# Pairing a minibinder with the strands of a PRC-barrel protein

A site built from exposed strands poses a double chemical problem: its backbone groups need hydrogen-bond partners when water is displaced, and the side chains between them need a complementary surface. On this target, a PRC-barrel domain protein from *Cesiribacter andamanensis*, those side chains mix aromatic and aliphatic groups with charges.

Target sequence: MENQWSFLKDLKSTTIHLKDGASGGTLDDIVVDLNTGRLAFYTLKSKGFLGEGIDRAALPPNVLRSQRGDVRIMADTDRLRAAPGTADGWPQQYDSQFVDTLYRHYGYSPDHP

Starting 67-residue minibinder: PPSDREYVVLRFIQRSTGGTGYPVLTDESIIDRLRRRGVDPEKVDLDNIQVEISEDYTITVYVPKLQ

Co-folded model of the target and the binder:
């Protein structure tokens, strides 16, 4: 992806679509790794597709793609529901093991952009 | 960002204190960084904060100075 800047307020209101194109929710938080200054993960505020009592998920940026002008989650809803950082949330303190597990759940390396 | 404005440029790296928690990009976390850099938050345009995320996921925050 090309380097581009965005207004922070626009990033934090981005509609995130499910793989089939339906609205899945909005991008909520941008979480930073303080050791490196790099993006750790986004958080999603879901529209209720994650199951009873679950309204948030952690998403590595790798799982999101721009497709036909929309930002889409390229994982099925079952994979989203099973992911670290969905039902169990994420740690309040930075935890590289959590981040590693999150990325690997979706088939990505936490050391690669 | 557009070259017709001046910016305070922020990186969210905290090696000297061992950084705790997951910092999120919010007005509050950005104001904290500005103050740590000796920048008065009343001298910047907090309504038009810009973020660049590079291909290696490096985050750069641009806070416009007031005109």
């Amino acid at each position: 992806m090309e380097n581009q800047w965005s207004f922070l307020k626009d990033l934090k209101s981005t509609t995130i679509h499910l793989k089939d194109g339906a609205s899945g929710g909005t991008l909520d938080d941008i979480v930073v790794d303080l050791n490196t200054g790099r993006l750790a993960f986004y958080t999603l505020k879901s529209k209720g597709f994650l199951g009873e009592g679950i309204d948030r998920a952690a998403l590595p940026p790798n799982v999101l793609r721009s497709q036909r002008g929309d930002v889409r989650i390229m994982a099925d809803t079952d994979r989203l529901r099973a992911a670290p950082g969905t039902a169990d949330g994420w740690p309040q303190q930075y935890d590289s093991q959590f981040v590693d597990t999150l990325y690997r759940h979706y088939g990505y390396s936490p050391d690669h952009p | 960002p557009p070259s017709d404005r001046e910016y305070v440029v922020l990186r969210f790296i905290q090696r000297s204190t061992g950084g705790t928690g997951y910092p999120v990009l919010t007005d509050e976390s950005i104001i904290d960084r500005l103050r740590r850099r000796g920048v008065d938050p009343e001298k910047v345009d907090l309504d038009n904060i810009q973020v660049e995320i590079s291909e290696d996921y490096t985050i750069t925050v641009y806070v416009p100075k007031l005109q």

All structures and binding effects described here were predicted by a model, and none is an experimental finding. Each design was made from, and compared with, the best sequence so far, called the parent sequence. Replacements always refer to the binder.

## The turn and strand near target R38 and L39

With D47W/Y57W, the complex was predicted to form far less readily. Binder D47, in a loop, had hydrogen-bonded through its backbone to target K9. Binder Y57, in a strand, had paired its backbone with target L39, rested against P61 and P113, and hydrogen-bonded to N62. The variant could not be placed reliably, so neither tryptophan could be singled out.

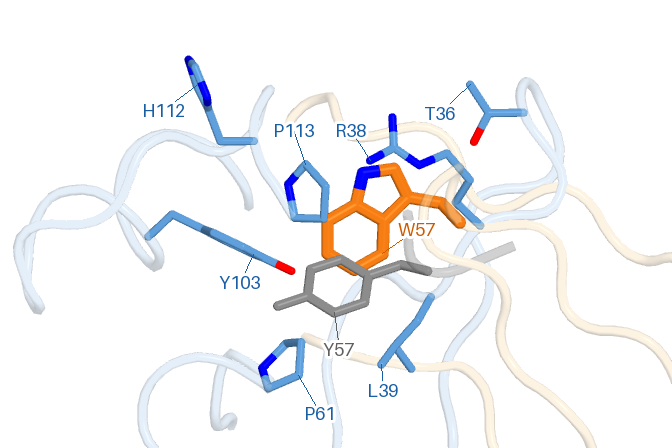
Y57W laid onto the parent's pose near target L39, P61 and P113, with the old side chain gray, the new one orange and target residues blue. The close-ups each come from a single predicted structure, whose polar contacts are dashed; the text follows the consensus of the predictions, so the two can differ.

Edited by E55W/T58Q, the binder was expected to bind much less strongly. Its loop residue E55 had made hydrogen bonds with target M1 and N3, while its strand residue T58 had only grazed target G37 and R38. No dependable complex emerged. Losing the glutamate's bond to the M1 backbone may have contributed.

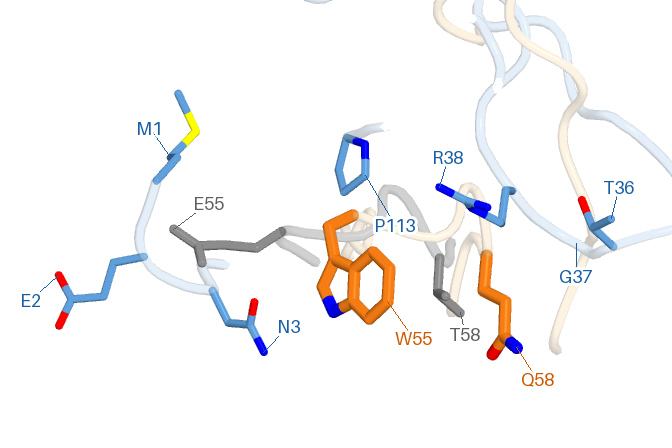
E55W/T58Q laid onto the parent's pose beside target M1, N3, G37 and R38.

The E55M/D56G variant's modelled grip was far looser than before. Besides the bonds from binder E55, this turn had offered the backbone of D56 to target R38. Methionine removed a polar group and glycine could have loosened the turn, but without a trustworthy pose both explanations remained guesses.

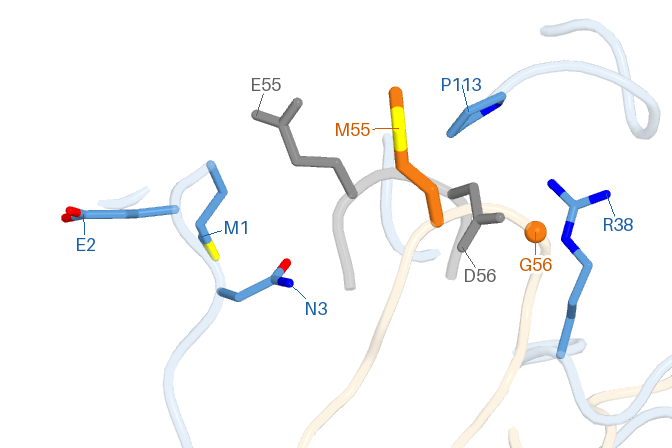
E55M/D56G overlaid on the parent's pose near target M1, N3 and R38.

Given I49V/Y57G, the model expected greatly diminished binding. Binder loop residue I49 had met target L8 through both backbone pairing and packing, and the binder's Y57 ring had covered target P61 and P113. Both replacements removed nonpolar surface, possibly explaining why no convincing bound arrangement was found.

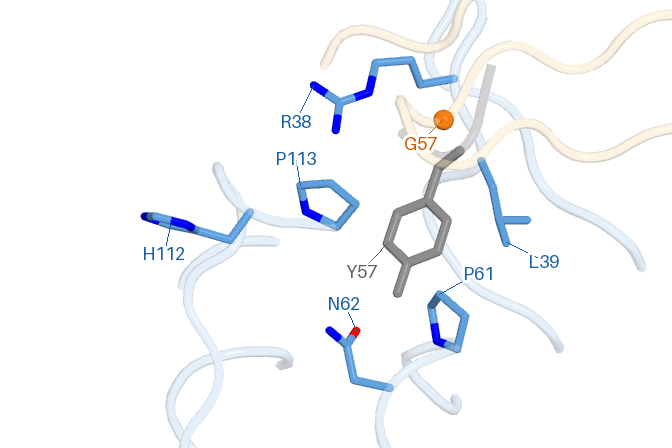
Y57G overlaid on the parent's pose beside target L39, P61, N62 and P113.

## The loops along target I30 to L34

After P23V/D56I, the computed complex formed much less readily. Binder P23 had paired its backbone with target V32 and nestled against V32 and L34, while binder D56 had bonded to target R38. The variant's placement was uncertain. Beta-branched residues may have suited either loop's shape poorly.

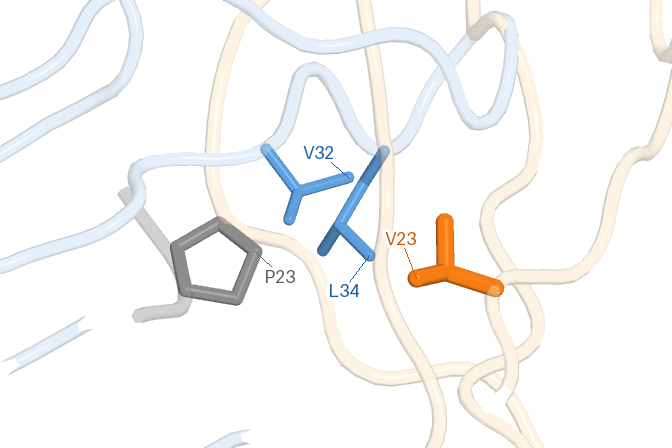
P23V laid onto the parent's pose next to target V32 and L34.

With R11P, the binder was predicted to bind less strongly. Neither residue at this loop position kept a steady contact with the target. Elsewhere, binder I13 lost target G37 and binder P23 lost its packing against target V32, although binder F12 and Y57 gained packing against target V32 and L39, respectively. Proline's restricted backbone may have shifted the loop.

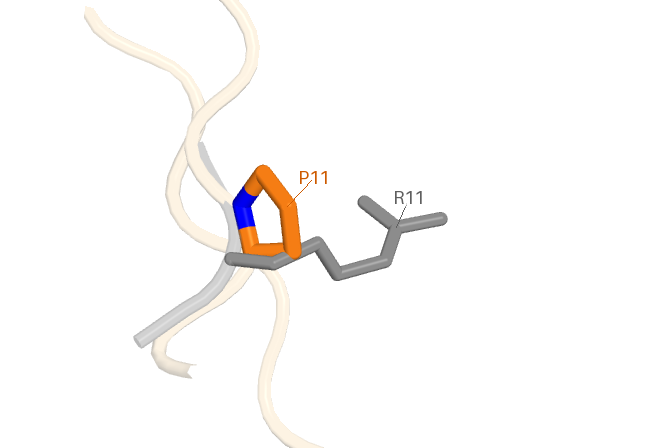
R11P, with no target residue near enough to be drawn.

The predicted grip of Q14L/L25Y was much looser than the parent's. Binder Q14 had paired with and leaned on target L34. Binder L25 had hydrogen-bonded through its backbone to target K12 and I30, its side chain lying against I30 and V32. Tyrosine may have been too bulky there, but no reliable structure showed which replacement mattered. The starting design remained the parent sequence.

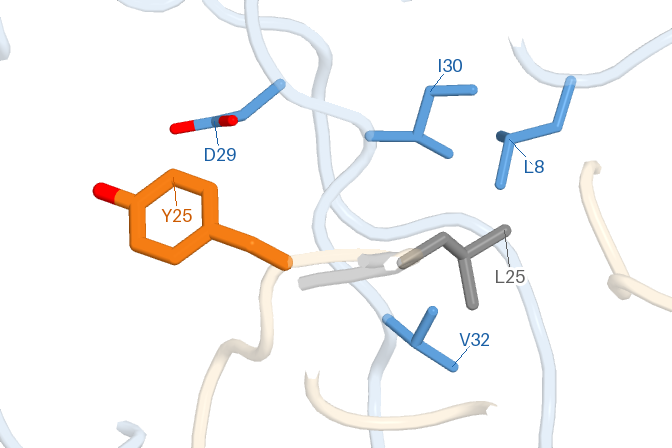
L25Y overlaid on the parent's pose among target L8, D29, I30 and V32.

## The strand facing target W5 and F7

Given Q50I, the model expected improved binding. Binder position 50 lay against target W5 and F7 both before and after. Isoleucine favors strands and probably offered these rings a better nonpolar partner than glutamine's amide had. Binder I53 gained backbone pairing with target Q4 while losing contact with Y42, and binder N48 gained a hydrogen bond to target K9. Binder Y57 traded its bond to target N62 for packing against L39. Q50I was carried into the parent sequence.

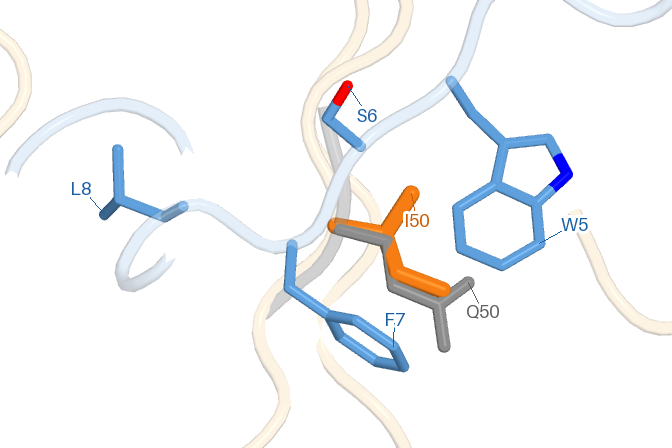
Q50I beside target W5, S6, F7 and L8.

## The loop facing target Y94

With Y22F, the complex was predicted to form about as readily. The binder's ring lost its hydrogen bond to the target D95 backbone and exchanged contact with target D33 for Q93, but stayed against V31, A40, Y94 and V99. The ring therefore seemed to matter more than the hydroxyl. The parent sequence kept tyrosine.

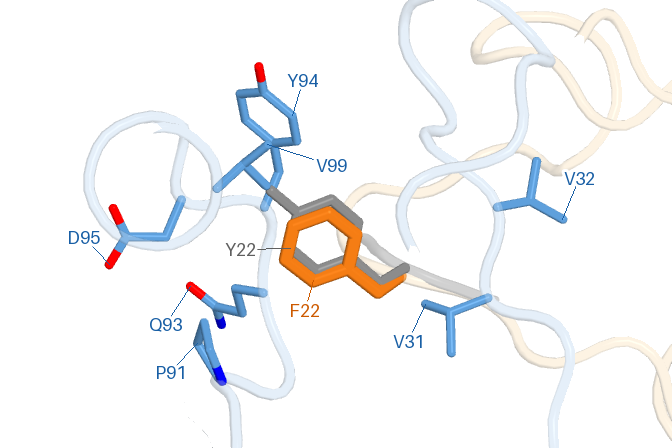
Y22F among target V31, Q93, Y94, D95 and V99.

Edited by T20P, the binder was expected to bind about as strongly. Binder T20 had touched target L34 and N35 and paired its backbone with Y94, whereas proline only brushed target L34 and Q92. The lost contacts did not explain the unchanged outcome, and the replacement was not kept.

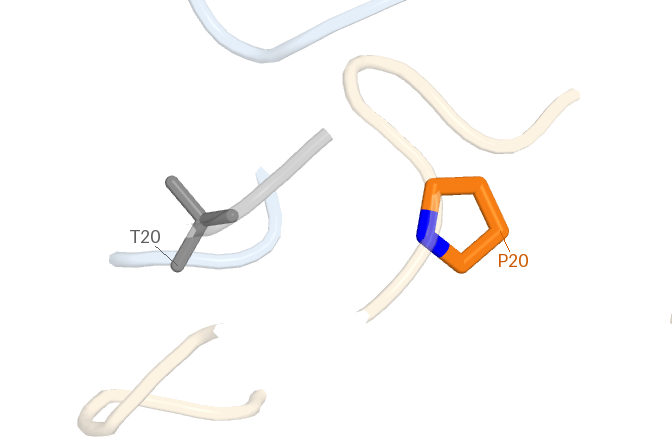
T20P, with the old binder laid onto the new pose and no target residue close enough to draw.

The T20L/G21Q variant's computed grip was neither appreciably tighter nor looser. Binder L20 preserved the backbone bond to target Y94, but binder Q21 lost the one glycine had made to target L34. Binder Y22 shifted from target D33 and A40 toward F41 and P91, suggesting a loop able to rearrange at little cost. The parent sequence stayed unchanged.

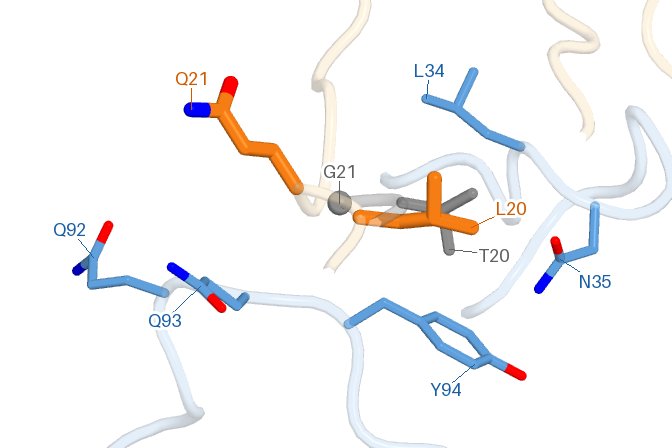
T20L/G21Q near target L34, N35, Q92 and Y94.

## Around target L39, Y42 and P61, and the neighboring loops

Given D56H/I59V, the model expected better binding. Binder H56 gave up aspartate's salt bridge and backbone bond to target R38, barely reaching it. In the strand, binder V59 retained backbone pairing with target G37 and packing against L39, and added V32. Binder F12 also reached target V32, and binder Y22 reached target S96. A closer nonpolar fit may have outweighed the lost charge pair, though neither replacement was tested alone. Both entered the parent sequence.

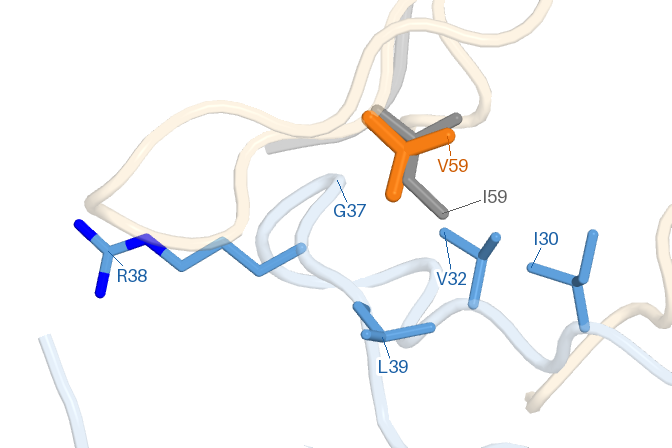
I59V among target I30, V32, G37 and L39.

After Y57R, the modelled complex formed less readily. Arginine kept the backbone bond to target L39 and contact with P61, and added hydrogen bonds to target N62 and Y103. However, packing against L39 disappeared, as did that of binder F12 against target V32. The new polar bonds apparently did not make up for the lost packing, and tyrosine was retained.

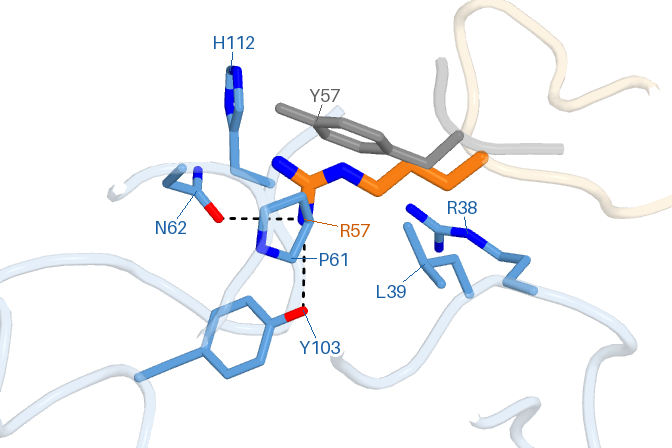
Y57R beside target L39, P61, N62 and Y103.

With Y22F/I53R, the binder was predicted to bind far less strongly. Binder Y22 had lain against target A40, Y94 and V99, among others, while binder strand residue I53 had paired with target Q4 and touched Y42. No credible pose remained. Because Y22F alone had been tolerated in an earlier parent, suspicion fell on the long, charged arginine.

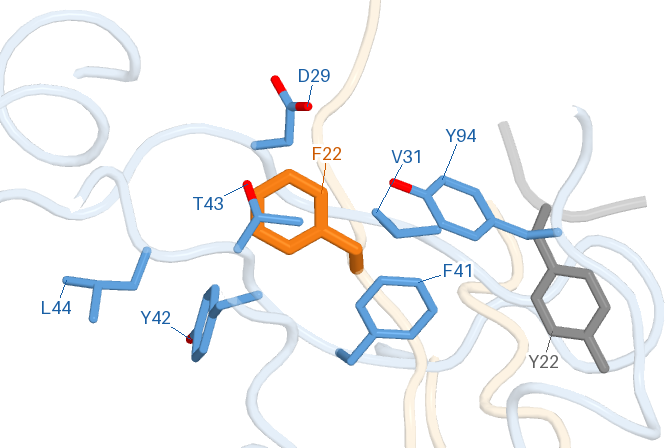
Y22F laid onto the parent's pose, with target V31, F41, Y42 and Y94.

The H56D/Y57R variant's predicted grip was looser than before. Binder D56 recovered its backbone bond to target R38, but not the salt bridge. Binder R57 hydrogen-bonded to target Y103 and P110, yet lost packing against L39 and P61 and brought its positive charge close to R38. Repulsion may have contributed, although lost packing better fitted both designs with arginine here.

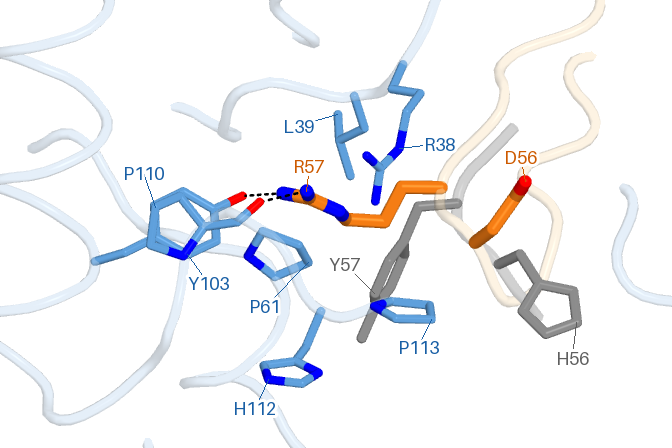
H56D/Y57R near target R38, L39, Y103, P110 and P113.

Given P23I/I53R, the model expected sharply diminished binding. The replacements removed the binder's proline beside target V32 and L34 and its isoleucine beside target Y42, and the complex could not be modelled with confidence. This echoed earlier losses involving each position, without separating their effects.

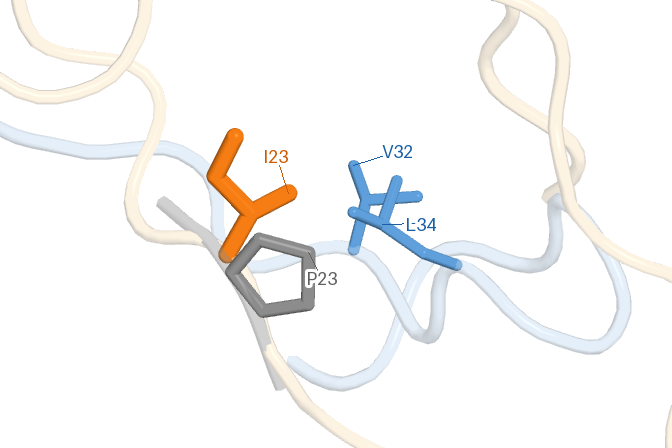
P23I overlaid on the parent's pose beside target V32 and L34.

With I13P/Y57G, the complex was predicted to form less readily. Binder loop residue I13 had rested on target T36 and G37, whereas proline only skimmed L34, and binder Q14 and G21 lost their backbone bonds to that leucine. Binder G57 still paired with target L39 but had no side chain to cover L39 or P61. Either loss could have been responsible, and neither replacement was kept.

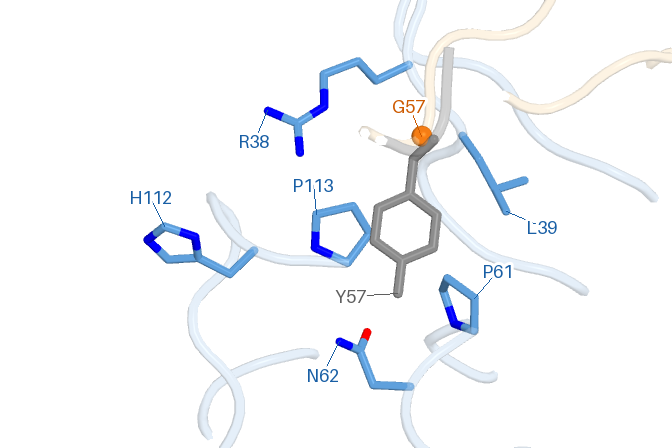
Y57G near target R38, L39, P61 and N62.

## The interface as a whole

The best design carried Q50I/D56H/I59V. It was predicted to bind far better than the start, through a confidently modelled interface.

Final sequence: PPSDREYVVLRFIQRSTGGTGYPVLTDESIIDRLRRRGVDPEKVDLDNIIVEISEHYTVTVYVPKLQ

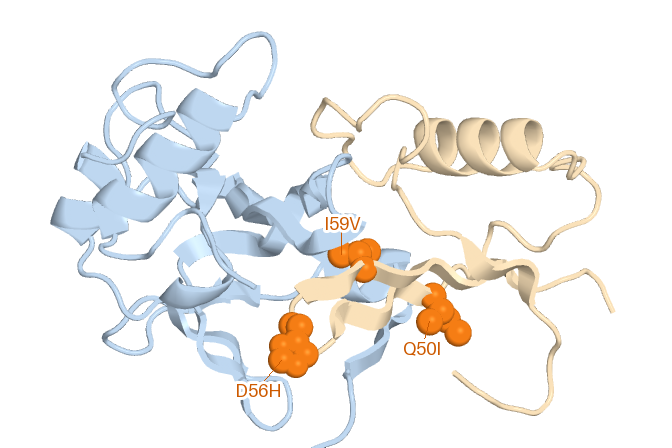
The whole final complex, with the target pale blue, the binder pale orange and the side chains of Q50I/D56H/I59V as orange spheres.

The predictions favored backbone pairing supported by close nonpolar packing. Binder I49, V51 and I53 paired with target L8, S6 and Q4. Binder Q14, G21, P23 and L25 followed target L34, V32 and I30, and binder Y57 and V59 paired with target L39 and G37.

On that framework, the clearest preferences were for isoleucine over glutamine at binder position 50, against target W5 and F7, and for tyrosine over arginine at 57, against target L39 and P61. Either tyrosine or phenylalanine served at binder position 22, and positions 20 and 21 tolerated change. Histidine at binder position 56 and valine at 59 were favored as a pair, with no need for a salt bridge to target R38.

The predictions argued against proline at binder position 11 and against trading packing for polar contacts at 57. Less certainly, because the evidence came from paired replacements, they favored keeping binder P23, L25 and E55, and avoiding arginine at 53 and glycine at 57.